# Side-chain changes in a nanobody directed at a TRASH domain-containing protein

The surface covered by the nanobody lay in the C-terminal half of a TRASH domain-containing protein from Sulfolobaceae. It consisted of helical faces and adjoining loops, where aromatic side chains sat among charged ones. Nothing was measured in the laboratory: the structures were computed, and each effect was judged from the modelled interface.

Target sequence: MQDPVCKMEVENTTPYRINYRGITYYFCSKGCLDEFKKNLTKYVSPADLNKKIDVKIVYCRPCKYMDRALNLARDILSYFEEVNVELVQGDRGILDIYVNDELVFSRYIEKRFPESEEILKSIGQKLQLARQS

Starting nanobody sequence: QVQLQESGGGLVQPGGSLRLSCTASESLANALHLGWYRQISGKERELVARIMALIGTIDYSDSVKGRFTITRDNTKNTVYLQMNSLKRGDTAVYYCNAIIKERGRLVNIWGQGTQVTVSS

Numbering is sequential along each chain and follows no antibody scheme. In the starting model, residues from all three CDRs converged on target Tyr79, while the nanobody's Arg50, Asp59 and Lys101 formed salt bridges with target Glu82, Arg131 and Glu117, respectively. Each mutant was made from, and compared with, the best design so far, called the template.

## I55N

The I55N mutant was expected to be a much weaker binder. In CDR2, Ile55 had rested against target Gly124, whose lack of a side chain leaves the helix open to close approach. With asparagine, no reliable complex was modelled, suggesting that a polar amide suited this patch poorly.

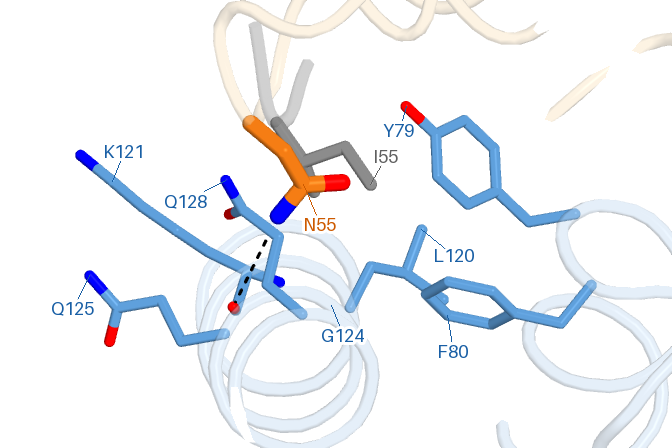
I55N near target Phe80, Lys121, Gly124 and Gln128, with the old side chain gray, the new one orange and target residues blue. Dashes in these pictures mark polar contacts in a single prediction; the description keeps to bonds found in a majority of the models.

## R103N

R103N left the expected binding essentially unchanged. Neither arginine nor asparagine at this CDR3 position made a persistent contact with the target, which probably explained the indifference. The template was kept.

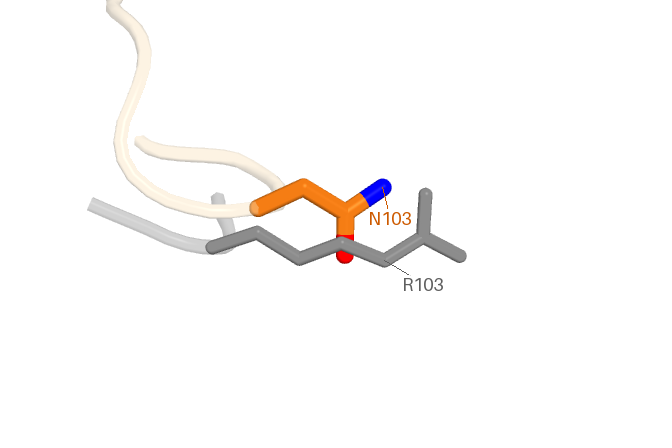
R103N, with no target residue near enough to be drawn.

## R50Y/I55T

A much weaker binder was expected from R50Y/I55T. These CDR2 changes removed the charge that paired Arg50 with target Glu82, though it also lay near the like-charged Arg131, and put a smaller, polar residue at the Gly124 contact. The mutant could not be placed on the target with confidence, and the two effects were not separable.

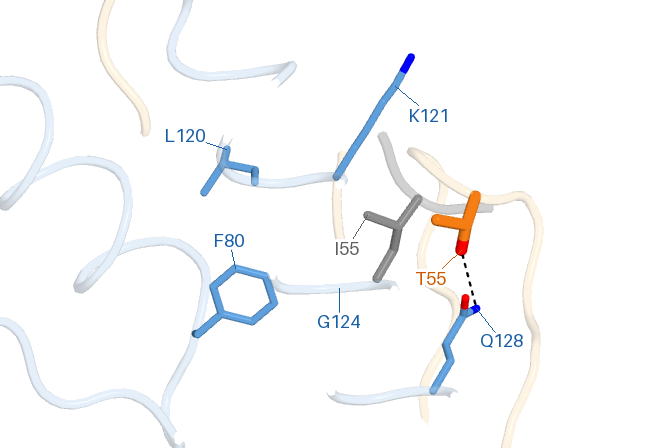
I55T with target Phe80, Leu120, Lys121, Gly124 and Gln128.

## N108V

N108V was expected to give a stronger binder, and it became the template. This CDR3 position only grazed target Ser78, both as asparagine and as valine, so the contacts did not explain the gain.

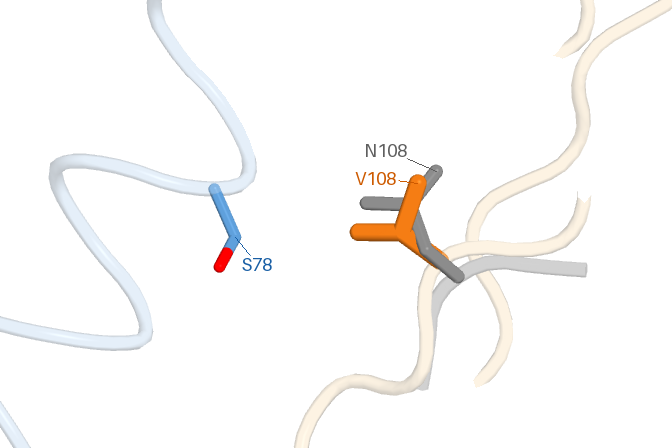
N108V beside target Ser78.

## L32M/L106N

The L32M/L106N mutant was expected to be a weaker binder and was set aside. In CDR1, Met32 kept the backbone hydrogen bond that Leu32 had made to target Tyr79. In CDR3, Leu106 had lain against target Asp75 and Tyr79, bonding to Asp75 through its backbone; Asn106 still touched and hydrogen-bonded to Asp75 but lost Tyr79. The contacts altered more at position 106, although neither change was tested alone.

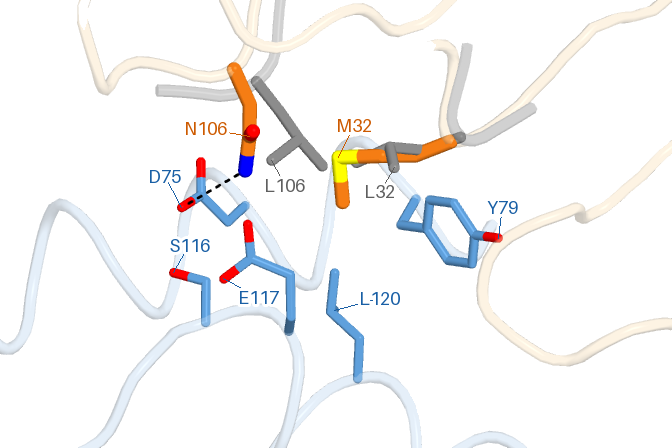
L32M and L106N with target Asp75, Tyr79, Ser116, Glu117 and Leu120.

## M52F

With M52F, a weaker binder was expected. Met52 in CDR2 had touched both Tyr79 and Phe80 of the target, whereas phenylalanine touched only Tyr79, and the backbone hydrogen bond from the nanobody's Leu106 to target Asp75 disappeared. A rigid ring may have fitted beside these aromatics less well than an aliphatic chain.

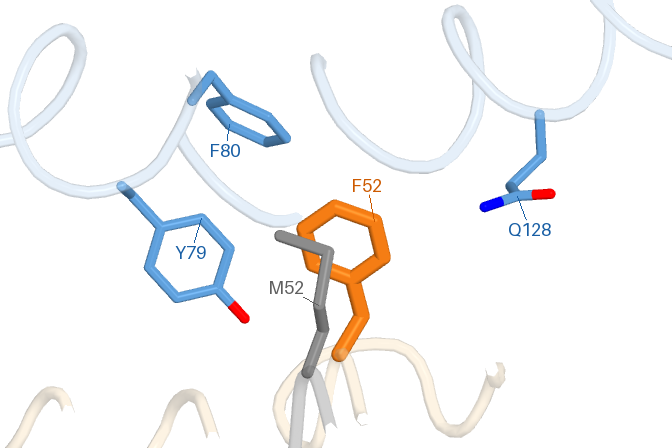
M52F with target Tyr79, Phe80 and Gln128.

## H33K/L106H

H33K/L106H was expected to be a stronger binder, and both changes entered the template. Lys33 in CDR1 preserved the histidine's contact with target Tyr79 and added hydrogen bonds to the backbone of Ser78 and Tyr79, plausibly because a long amine-tipped chain can reach carbonyls at a helix end.

His106 gave up the leucine's Tyr79 contact and backbone bond to Asp75, but lay against target Asp75 and Glu117 and hydrogen-bonded to the latter. The nanobody's Arg50 also gained a salt bridge to target Glu81, and its Ile99 reached Ser78. The benefit could not be assigned to either change alone.

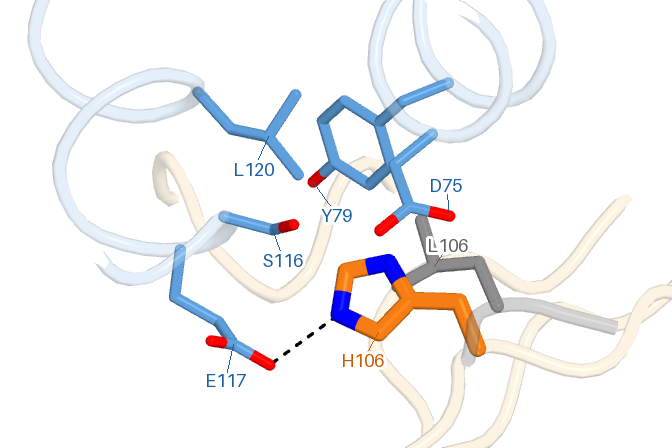
L106H with target Asp75, Tyr79, Ser116, Glu117 and Leu120.

## I99V/K101L

The I99V/K101L mutant was expected to be a far weaker binder. In the template's CDR3, Ile99 covered target Ser78 and Tyr79, and Lys101 formed a salt bridge with Glu117. Shortening the first and neutralizing the second left no dependable binding arrangement. Lost nonpolar contact, lost charge pairing or both could have been responsible.

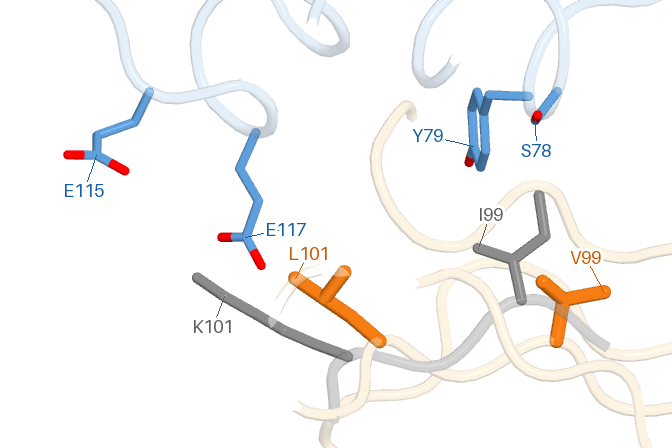
I99V and K101L with target Ser78, Tyr79, Glu115 and Glu117.

## K33W/L54N

For K33W/L54N, the expectation was a much weaker binder. Tryptophan replaced the amine that bonded to the target backbone with a bulky ring. Asparagine replaced Leu54 of CDR2, which had nestled among target Tyr79, Glu117, Leu120 and Lys121 and bonded to Tyr79 through its backbone. No trustworthy complex emerged, and either change might have sufficed to disrupt it.

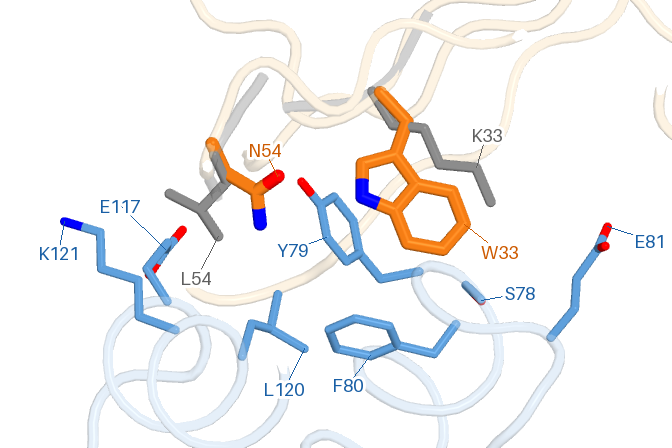
K33W and L54N, laid onto the earlier design's pose, with target Ser78, Tyr79, Phe80, Glu81, Glu117, Leu120 and Lys121.

## H106E

H106E was expected to yield a much weaker binder. Glutamate lost the histidine's contacts with target Asp75 and Glu117 and merely brushed Ser78, consistent with repulsion between carboxylates. The nanobody shifted: its Tyr37, Arg50 and Met52 lost their respective links to target Glu81, Glu82 and Phe80. A new salt bridge from Lys101 to Asp75 and a backbone bond from Ala53 to Tyr79 evidently did not compensate.

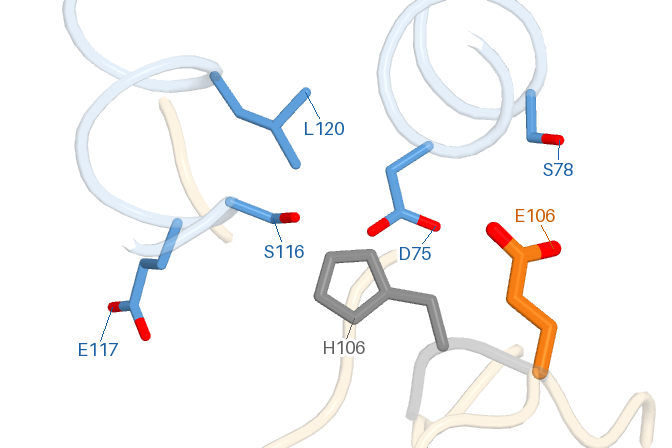
H106E with target Asp75, Ser78, Ser116, Glu117 and Leu120.

## R50Y/I99Y

A weaker binder was expected for R50Y/I99Y. Tyr50 leaned on target Glu81 but could not replace the arginine's salt bridges to Glu81 and Glu82. Tyr99 retained the isoleucine's contacts with Ser78 and Tyr79 and added a hydrogen bond to Asp75.

Elsewhere, the nanobody's His106 and Ile55 backbone gained hydrogen bonds to target Asp75 and Gln128, respectively, while Ile55 lost contact with Phe80 and Lys101 no longer lay against Glu117. The missing charge was a plausible cause, but it was not isolated.

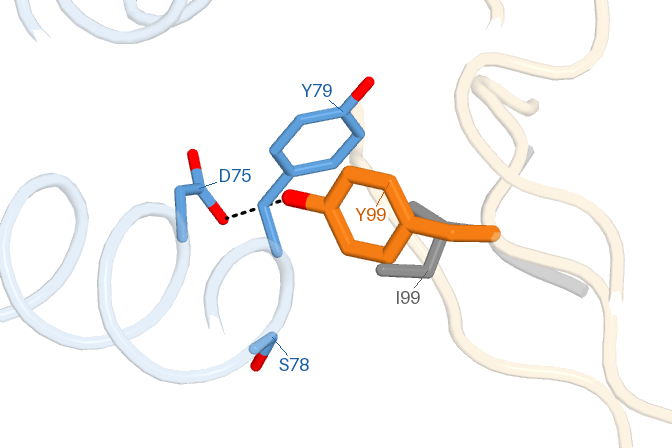
I99Y with target Asp75, Ser78 and Tyr79.

## M52L

The M52L mutant was expected to be a stronger binder and was adopted as the template. Like methionine, and unlike phenylalanine, leucine touched both target Tyr79 and Phe80. Framework Leu47 now reached target Glu81 and the Ala53 backbone bonded to Tyr79, although Arg50 lost its bridge to Glu81. The compact, branched side chain may have seated CDR2 more snugly.

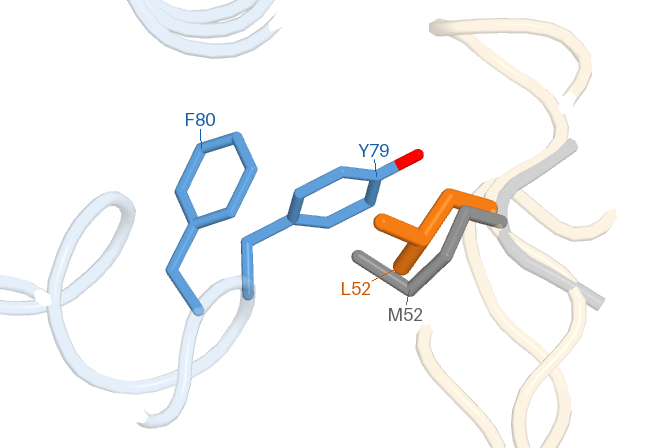
M52L with target Tyr79 and Phe80.

## I55L

I55L was expected to be neither a stronger nor a weaker binder, so isoleucine stayed. Leucine kept the contacts with target Phe80 and Gly124 and exchanged Tyr79 for Lys121, while the nanobody's Leu52 and Thr57 lost touch with Phe80 and Gln128, respectively. Set beside I55N, this suggested that nonpolar bulk mattered here more than exact branching.

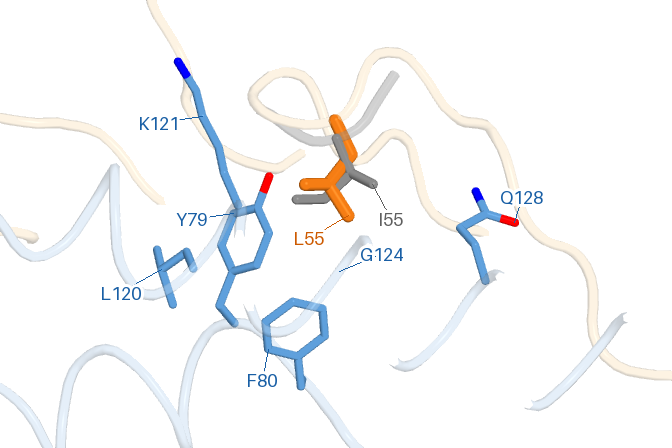
I55L with target Tyr79, Phe80, Leu120, Lys121, Gly124 and Gln128.

## L54M/I55G

L54M/I55G was expected to be a weaker binder. Met54 reproduced the leucine's contacts with target Tyr79, Glu117, Leu120 and Lys121. Gly55 made a backbone hydrogen bond to Gln128 but had no side chain to cover Tyr79, Phe80 and Gly124. That loss seemed the likelier cause, though the changes were tested only together.

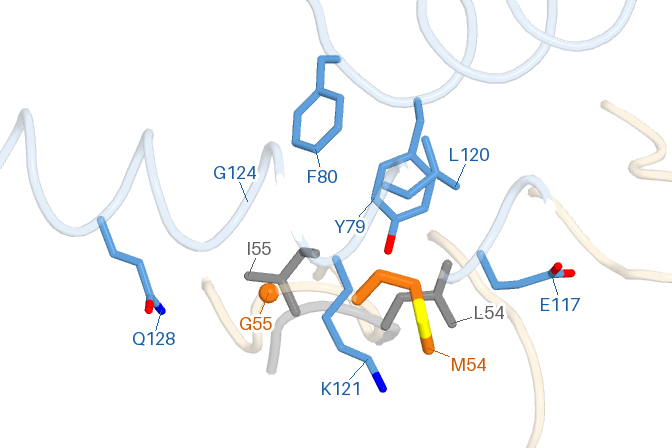
L54M and I55G with target Tyr79, Phe80, Glu117, Leu120, Lys121, Gly124 and Gln128.

## H106D

A far weaker binder was expected from H106D. Where histidine had engaged target Asp75 and Glu117, aspartate made no lasting contact. The nanobody's Lys33 and Tyr37 also lost their hold on target Glu81, although Arg50 regained its bridge there and Thr57 bonded to Gln128. As with glutamate, a negative charge appeared unsuited to this acidic site.

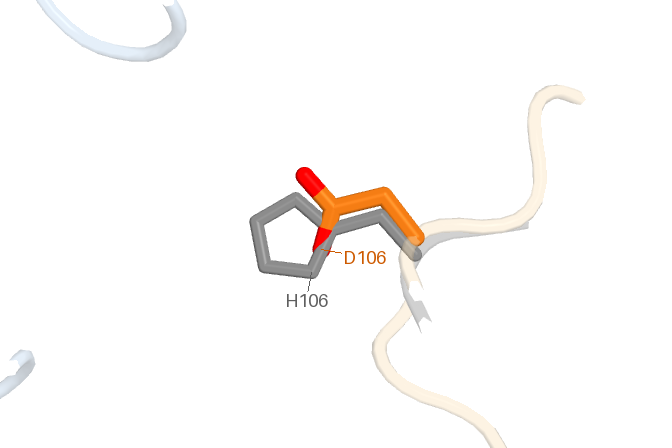
H106D, with the old binder laid onto the new pose and no target residue close enough to be drawn.

## V108S

V108S made no appreciable difference to the expected binding, and valine was retained. Serine lost the faint contact with target Ser78, which suggested that this contact had not been the source of the earlier gain from N108V.

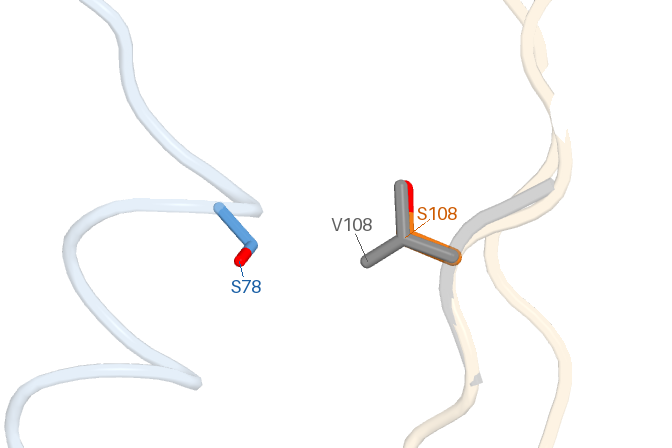
V108S beside target Ser78.

## Final design and preferences of the target

The best design overall carried H33K/M52L/L106H/N108V. Its interface was modelled with confidence, and it was expected to be a much stronger binder than the starting nanobody.

Final nanobody sequence: QVQLQESGGGLVQPGGSLRLSCTASESLANALKLGWYRQISGKERELVARILALIGTIDYSDSVKGRFTITRDNTKNTVYLQMNSLKRGDTAVYYCNAIIKERGRHVVIWGQGTQVTVSS

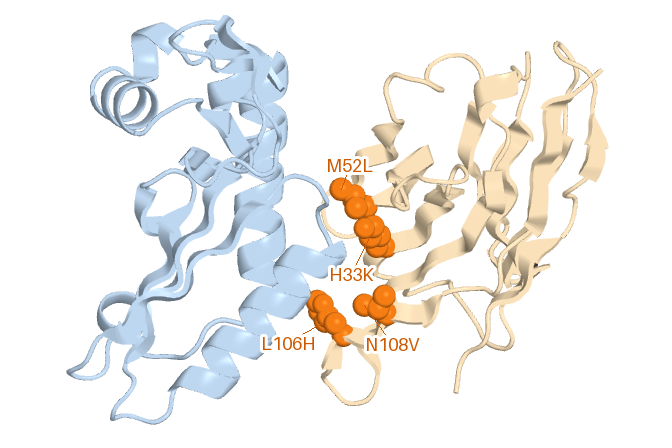
The whole final complex, with the target pale blue, the nanobody pale orange and side chains that differ from the start as orange spheres.

The predictions favored a nonpolar core around target Tyr79 and Phe80, supplied by the nanobody's Leu52, Leu54, Ile55 and Ile99 and secured by backbone hydrogen bonds from residues 32, 53 and 54 to Tyr79. Position 52 did best with leucine, and position 55 accepted isoleucine or leucine.

Around this core, the models favored complementary charges and hydrogen bonds. The nanobody's Lys33 engaged the backbone of target Ser78 and Tyr79 as well as Glu81, which also met framework Tyr37. Arg50 paired with target Glu82, Lys101 with Glu117 and Asp59 with Arg131, while His106 lay against Asp75 and Glu117. Positions 103 and 108 made little or no contact.

The clearest things to avoid, by prediction, were an acidic residue at 106, asparagine at 55 and phenylalanine at 52. Paired changes also cautioned, less conclusively, against small or polar residues at 54 and 55 and against removing the positive charges at 33, 50 and 101.